What a small helical binder needs on a cyclin-dependent kinase regulatory subunit

The target is a cyclin-dependent kinases regulatory subunit from a eukaryote, a small protein that partners the kinases of the cell cycle. The surface to be covered is mixed. Tyr10, Tyr17, His19, Ile64 and Leu66 offer aromatic and greasy area; Glu8, Asp12, Asp13 and Glu61 bring negative charge; Arg59 and Arg68 bring positive charge.

The target's sequence: MGQIQYSEKYFDDTFEYRHVVLPPEVAKLLPKNRLLAETEWRAIGVQQSRGWVHYAIHRPEPHIMLFRRPLNYQQNQENQAQAHQTLLAK

The binder is a 68-residue minibinder that lays two helices on this surface, helix 1 and helix 2, joined by a short loop. In every swap below, the residue being changed is the binder's.

The starting binder's sequence: EEDEEEAQQQQEPDIIENALANADLEGPLRRILQQQQQRPNTPQTRRIRRLLRRLLRRLREARALEAA

Predicted structure:
């Protein structure tokens, strides 16, 4: 039985990326030729923070899932949460 | 949004995503790999570049088999 492997994050000018390698027993649960929503890839066992989008399928090796999210996603969520709390404090 | 089932009607964003995942993924991956090659040479960046090169090689091999 293998474990799900999570890559380090990597970046371009617009997104941060990660790829996740599924062991064969998990990979069999992937629907063919379909991108998974967050609830779906969590259901098969992928564990990562919010905001990651399964944005592409590498068809020769579909067990390697490709994820990305906007740069500074976590910073932006913290800023929005702080702004909301500030409004409530007034 | 739930972008499942009934997506067959108008070929909305799901079709574009599938097309990228099929034929056009090579270009985006090559661009990402090129940017990683300009980053510091650490064991982490070497591992990422190796994986990206593998993905690109497998895409090129699959396209060559389809063309044959």
């Amino acid at each position: 039985m293998g474990q799900i492997q999570y890559s380090e994050k990597y970046f371009d000018d617009t997104f941060e990326y990660r790829h996740v390698v599924l062991p064969p027993e998990v990979a069999k649960l992937l629907p063919k030729n379909r991108l998974l929503a967050e609830t779906e890839w969590r259901a098969i066992g992928v564990q990562q923070s919010r905001g990651w989008v399964h944005y592409a399928i590498h068809r020769p090796e579909p067990h390697i899932m490709l994820f990305r999210r906007p740069l500074n996603y976590q910073q932006n969520q913290e800023n929005q949460a702080q702004a909301h709390q500030t409004l409530l404090a007034k | 949004e739930e972008d499942e089932e009934e997506a067959q009607q108008q070929q909305e964003p799901d079709i574009i995503e599938n097309a990228l995942a099929n034929a056009d993924l090579e270009g985006p991956l090559r661009r990402i790999l090129q940017q990683q090659q300009q980053r510091p040479n650490t064991p982490q960046t070497r591992r990422i570049r190796r994986l990206l090169r593998r993905l690109l090689r497998r895409l090129r091999e699959a396209r060559a088999l389809e063309a044959a």

Nobody has measured any of this binding: the structures and the outcomes alike are computed. Each variant is compared with the best design so far, which at first is the starting binder.

Start on helix 2 with Arg58Gln. Arg58 lies against the target's Pro60 and Glu61 and forms a salt bridge with Glu61. Is this variant better, worse or the same as the best design so far?

Prediction: about the same, so the starting binder stays in place. Gln58 still rests on Pro60 and Glu61 and hydrogen-bonds to His58 and Glu61. These polar contacts probably make up for the lost salt bridge.

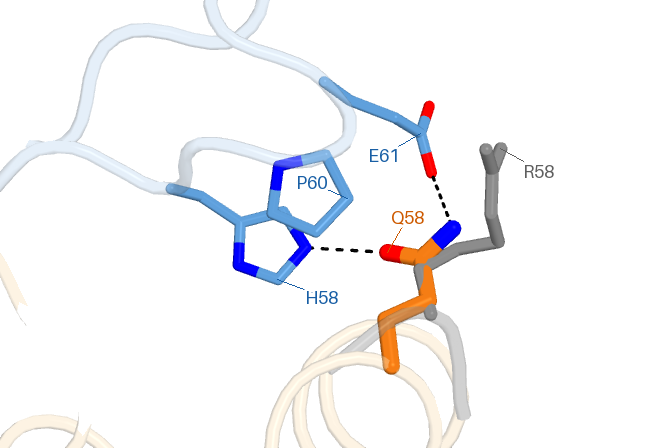
Arg58Gln beside the target's His58, Pro60 and Glu61, with the old side chain in gray, the new one in orange and the target's residues in blue. These views use one predicted model apiece and draw its polar contacts as dashes; the text goes by what most predictions agree on, which may be fewer bonds.

Now helix 1, and Ile32Arg. Ile32 nestles against the target's Tyr10 and Tyr17. Does the swap improve or worsen binding?

Prediction: it worsens it greatly, and the swap is dropped. The modelled complex is too uncertain to give new contacts. The likely trouble is a charged side chain placed where a greasy one met two aromatic rings.

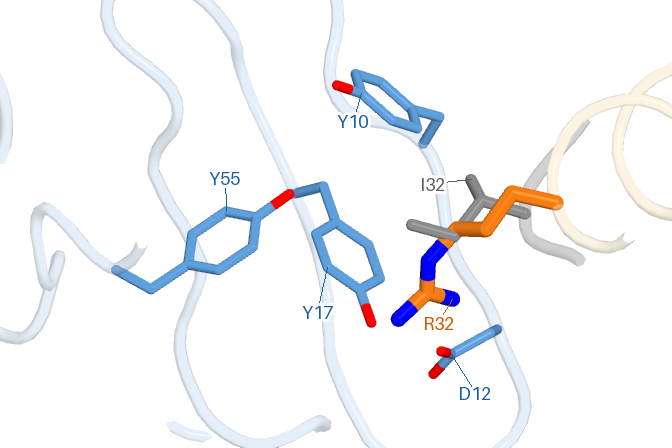
Ile32Arg, laid onto the earlier design's pose, near the target's Tyr10, Asp12, Tyr17 and Tyr55.

Next come two swaps on helix 2, Leu52Ser and Ala62Val. Leu52 sits on the target's Tyr10, while Ala62 only grazes Pro60. Would the pair tighten or loosen the grip on the target?

Prediction: loosen it, by a wide margin; the best design so far is unchanged. No reliable new contacts can be read. Small, polar serine probably gives Tyr10 less to hold than leucine did, but the two swaps were not separated.

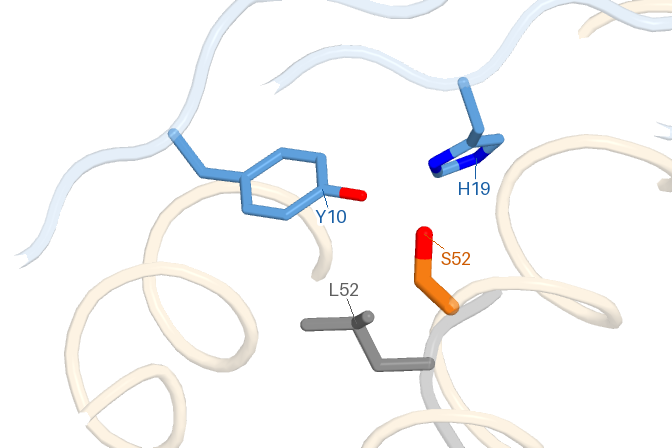
Leu52Ser near the target's Tyr10 and His19.

Gln11Ala is on helix 1, at a residue with no steady contact to the target. Is the variant better, worse or the same?

Prediction: about the same, and the best design so far is kept. Ala11 touches nothing either. Some contacts shift elsewhere: Ala21 gains the target's Leu35, while Ile48 loses Glu8 and Leu55 loses Ile64. A position away from the interface probably has little to say about binding.

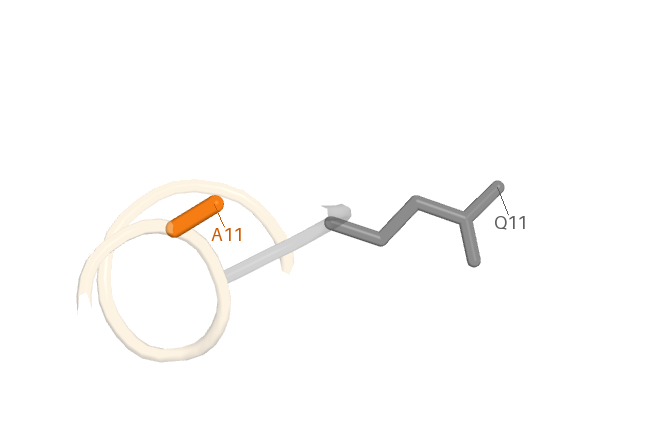
Gln11Ala, with the old binder laid onto the new pose; no target residue is close enough to be drawn.

Back on helix 2, take Leu52Arg with Leu59Ile. Leu52 covers the target's Tyr10, and Leu59 covers His58 and Pro60. Does this variant improve or worsen binding?

Prediction: it worsens it greatly, so neither swap is carried forward. The new contacts cannot be trusted. Putting a charge in place of leucine beside Tyr10 is a plausible cause, though the share of Leu59Ile is unknown.

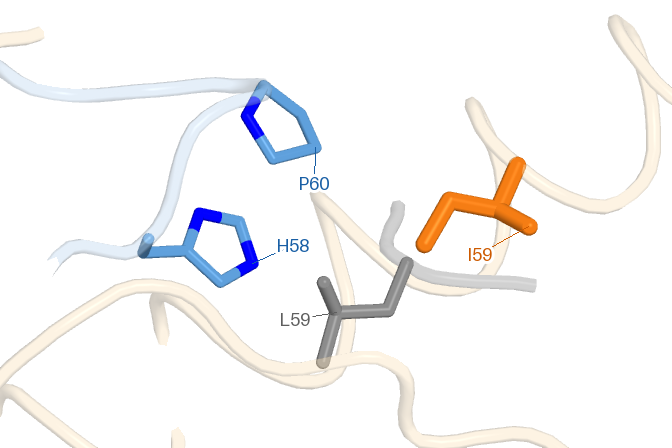
Leu59Ile, laid onto the earlier design's pose, near the target's His58 and Pro60.

Leu29Trp and Gln36Phe both fall on helix 1. Leu29 has no steady target contact; Gln36 lies on the target's Tyr10 and its side chain hydrogen-bonds to the backbone of Phe11. Would these swaps tighten or loosen the grip?

Prediction: loosen it, and by a lot. The best design so far stands. The modelled complex is again unclear, but phenylalanine's side chain cannot make the hydrogen bond that glutamine made, which may be part of the loss.

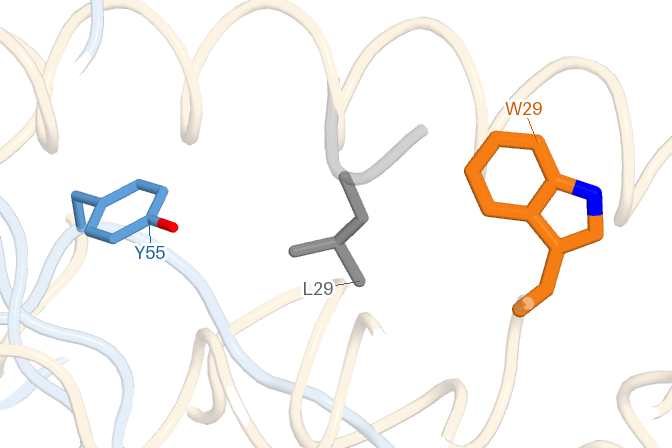
Leu29Trp, laid onto the earlier design's pose, near the target's Tyr55.

Gln10Tyr is another helix 1 swap at a residue without steady target contact. Better, worse or the same?

Prediction: the same, near enough, and the best design so far does not change. Tyr10 of the binder finds no steady contact, and Ile48 loses its place on the target's Glu8. Added aromatic bulk seems to gain nothing where the target is out of reach.

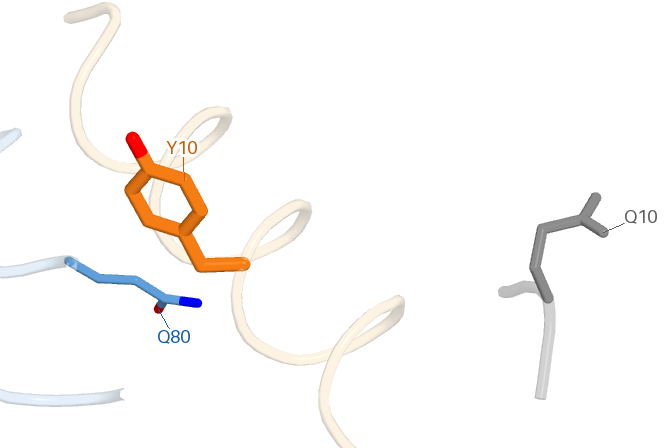
Gln10Tyr, with the old binder laid onto the new pose, near the target's Gln80.

Now four swaps together: Glu4Val, Glu17Ile and Arg31Gly on helix 1, and Leu55Lys on helix 2. Glu17 touches the target's Leu35 and Leu55 sits on His58 and Ile64; Glu4 and Arg31 have no steady contact. Does the set improve or worsen binding?

Prediction: it worsens it greatly, and all four are set aside. No dependable contacts emerge. Lysine's charge may suit Ile64 poorly, but nothing here isolates one swap from the others.

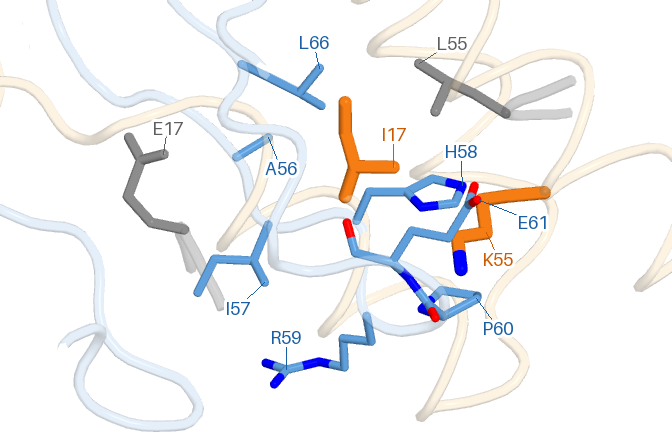
Leu55Lys and Glu17Ile, laid onto the earlier design's pose, near the target's Ala56, Ile57, His58, Arg59, Pro60, Glu61 and Leu66.

Gln35Arg on helix 1 joins Leu51Phe on helix 2. Gln35 rests on the target's Asp12, and Leu51 on His19. Would this pair tighten or loosen the grip?

Prediction: tighten it, and this variant becomes the best design so far. Arg35 keeps Asp12 and adds a salt bridge with Asp13; Phe51 keeps His19 and reaches Ile64 and Leu66. Matching charge and a larger aromatic surface probably both suit the site, though the pair was only tried together.

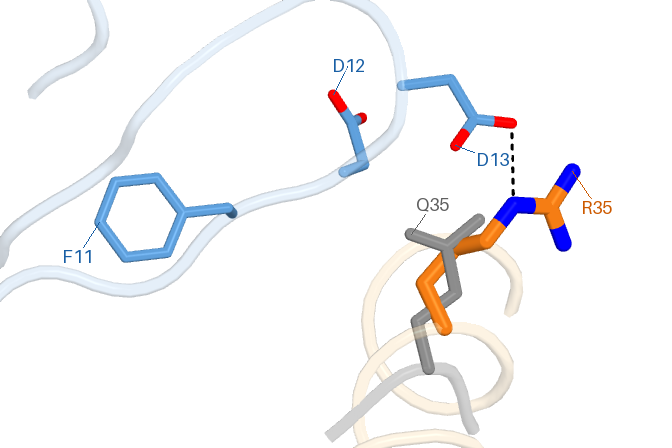
Gln35Arg near the target's Phe11, Asp12 and Asp13.

From this new base, try Asn22Asp on helix 1 with Leu55Ala, Ala62His and Arg63Ile on helix 2. Asn22's side chain hydrogen-bonds to the backbone of the target's Arg59, Leu55 sits on His58, Ala62 grazes Pro60, and Arg63 touches nothing steadily. Better, worse or the same?

Prediction: better, and all four swaps are carried forward. Asp22 forms a salt bridge with Arg59, Ala55 still meets His58, and His62 now rests on Pro60; Ile63 makes no steady contact. The new opposite-charge pair is a likely help, but the four cannot be told apart.

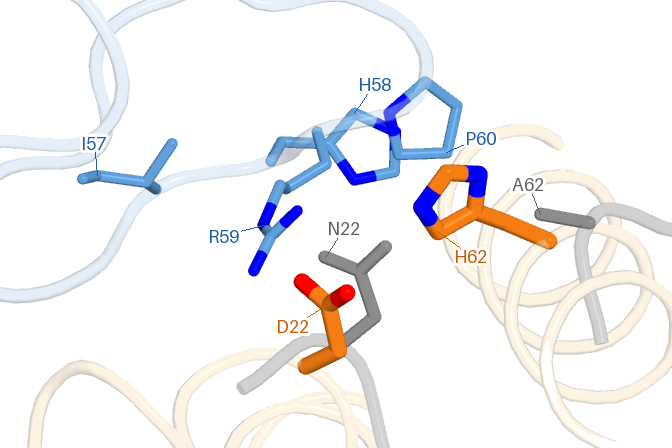
Asn22Asp and Ala62His near the target's Ile57, His58, Arg59 and Pro60.

The next variant combines Leu25Lys on helix 1, Arg39Tyr in the loop, and Phe51Lys and Arg58Ile on helix 2. Leu25 covers the target's Ala56 and Leu66, Arg39 brushes Phe11, Phe51 covers His19 and Ile64, and Arg58 pairs with Glu61 beside Pro60. Does this improve or worsen binding?

Prediction: it worsens it greatly; the best design so far remains. The new contacts are unreadable. Two greasy residues become charged and one charged residue becomes greasy, probably a mismatch with the surface, although no single swap can be blamed.

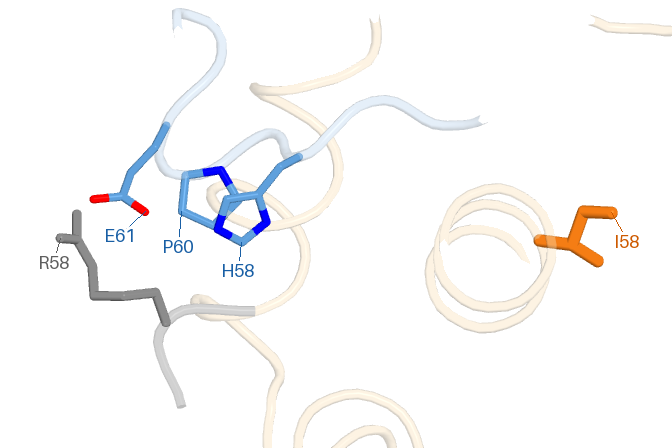
Arg58Ile, laid onto the earlier design's pose, near the target's His58, Pro60 and Glu61.

Consider Asp22Asn and Leu25Ile on helix 1, Arg39Leu in the loop and Leu59Lys on helix 2. Asp22 holds the target's Arg59 by a salt bridge, Leu25 covers Ala56 and Leu66, Arg39 brushes Phe11, and Leu59 lightly touches His58 and Pro60. Would they tighten or loosen the grip?

Prediction: loosen it, heavily, so none is kept. Asn22 only grazes Arg59, Ile25 keeps Ala56 but loses Leu66, Leu39 has no steady contact, and Lys59 touches what leucine did. Losing the charge pair with Arg59 may matter, among other changes.

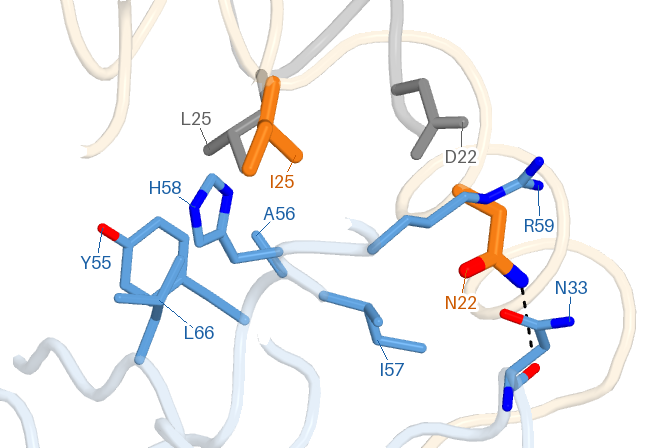
Leu25Ile and Asp22Asn near the target's Asn33, Tyr55, Ala56, Ile57, His58, Arg59 and Leu66.

Arg58Lys and Leu59Arg are neighbors on helix 2. Arg58 rests on the target's Pro60 and Glu61, with a salt bridge to Glu61; Leu59 lightly touches His58 and Pro60. Better, worse or the same?

Prediction: worse, and the best design so far holds. Lys58 still lies on Pro60 and Glu61 but without the salt bridge, a probable cost. Arg59 of the binder touches the same residues as leucine did, and Leu20 gains the target's Tyr55.

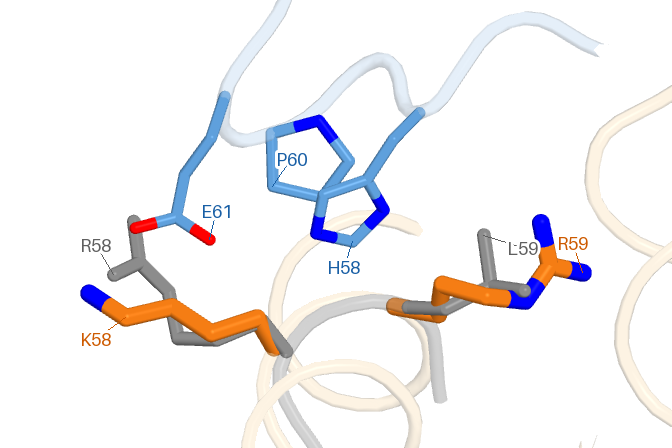
Arg58Lys and Leu59Arg near the target's His58, Pro60 and Glu61.

Four swaps on helix 1 follow: Glu2Asp, Asp22Tyr, Ile32Val and Arg35Ala. Glu2 has no steady contact, Asp22 pairs with the target's Arg59, Ile32 sits on Tyr10 and Tyr17, and Arg35 lies on Asp12 and pairs with Asp13. Does the set improve or worsen binding?

Prediction: it worsens it greatly, and the set is dropped. Tyr22 touches Ile57 and Arg59, Val32 keeps both tyrosines, Ala35 keeps Asp12, and Asp2 touches nothing steadily. Two salt bridges vanish together, which probably accounts for some of the loss.

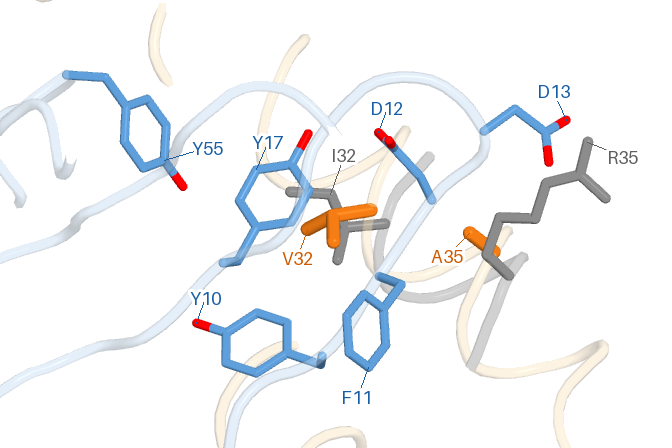
Ile32Val and Arg35Ala near the target's Tyr10, Phe11, Asp12, Asp13, Tyr17 and Tyr55.

Now Arg39Gln in the loop and Ala55Glu on helix 2. Arg39 brushes the target's Phe11; Ala55 sits on His58. Would this variant tighten or loosen the grip?

Prediction: loosen it, so the best design so far is unchanged. Gln39 has no steady contact. Glu55 stays on His58 and gains a hydrogen bond to it, but its negative charge lies close to the target's Glu61, and that repulsion may outweigh the gain.

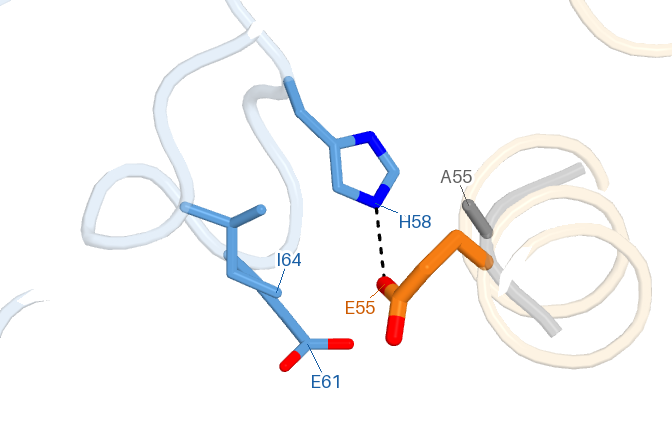
Ala55Glu near the target's His58, Glu61 and Ile64.

Pro28Arg is a lone swap on helix 1, at a residue with no steady target contact. Better, worse or the same?

Prediction: far better, and Arg28 is carried forward. It lies on the target's Tyr55, and Asn18 gains a hydrogen bond to Asn33. The longer side chain's reach to Tyr55 probably helps, but Arg28 also sits near the like charge of Arg68, and the contacts do not fully explain so large a gain.

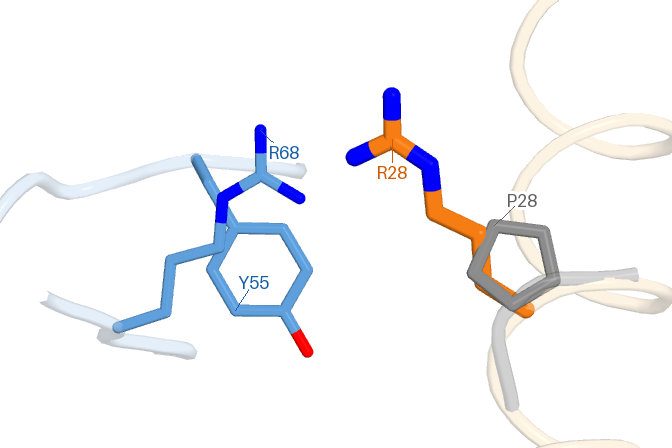
Pro28Arg near the target's Tyr55 and Arg68.

Lastly, Ile32Phe on helix 1 meets Arg58Leu on helix 2. Ile32 sits on the target's Tyr10 and Tyr17; Arg58 lies on Pro60 and Glu61, with its salt bridge to Glu61. Does the pair improve or worsen binding?

Prediction: it worsens it greatly, and neither swap is kept. The binder shifts in the model, and neither Phe32 nor Leu58 keeps a steady contact. Asn18 loses Asn33, Leu25 loses Ala56, and Gln36 loses the backbone of Phe11. Leucine cannot replace arginine's charge beside Glu61, a likely part of the loss.

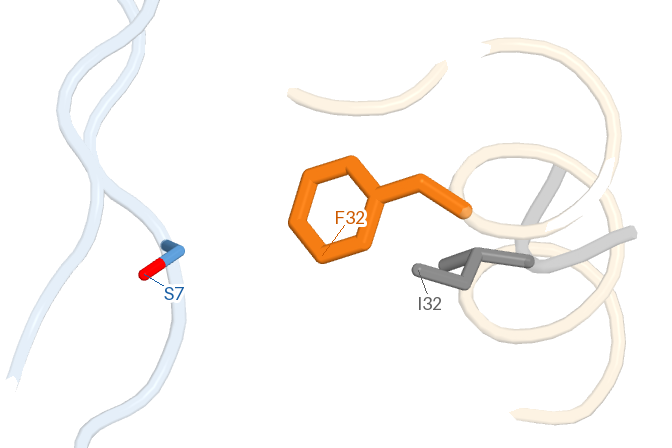
Ile32Phe, with the old binder laid onto the new pose, near the target's Ser7.

The best design overall is therefore the one that gained Pro28Arg, on top of Gln35Arg, Leu51Phe, Asn22Asp, Leu55Ala, Ala62His and Arg63Ile. It is predicted to bind far better than the starting binder.

The final binder's sequence: EEDEEEAQQQQEPDIIENALADADLEGRLRRILQRQQQRPNTPQTRRIRRFLRRALRRLREHIALEAA

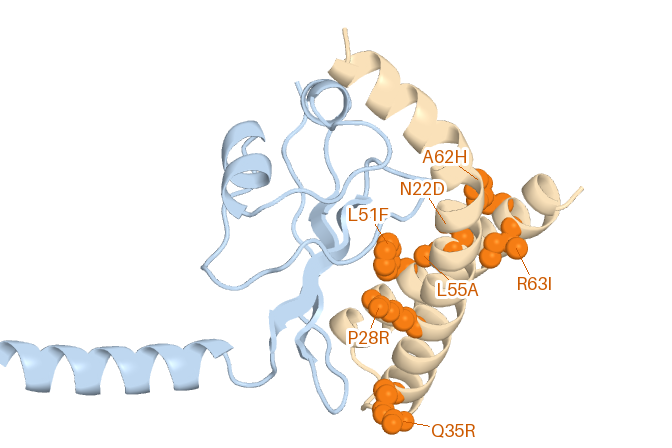
The whole final complex, with the target in pale blue, the binder in pale orange and the side chains that differ from the start as orange spheres.

What does this target want from a binder? The predictions favor a greasy core edged with well-placed charges. At position 32, isoleucine suits Tyr10 and Tyr17: arginine alone is predicted to be far worse, and valine and phenylalanine appear only in losing combinations. Leucine at 25 and 52 also looks worth keeping, and phenylalanine at 51 fits His19, Ile64 and Leu66, though none of these was tested alone.

Around that core, the models favor arginine at 35 facing Asp12 and Asp13, and aspartate at 22 facing Arg59, again on the evidence of combined swaps. At 58, arginine pairs with Glu61; glutamine alone does about as well in the starting binder, while lysine, isoleucine and leucine appear only in variants that lose. Arginine at 28, tested alone, has the clearest support of any gain. At 55, small alanine sits in the best design, whereas lysine and glutamate come with losses.

The predictions advise against charge in the greasy core, against negative charge near Glu61, and against giving up salt bridges at the rim. They also suggest expecting little from swaps at positions such as 10 and 11, which do not reach the target.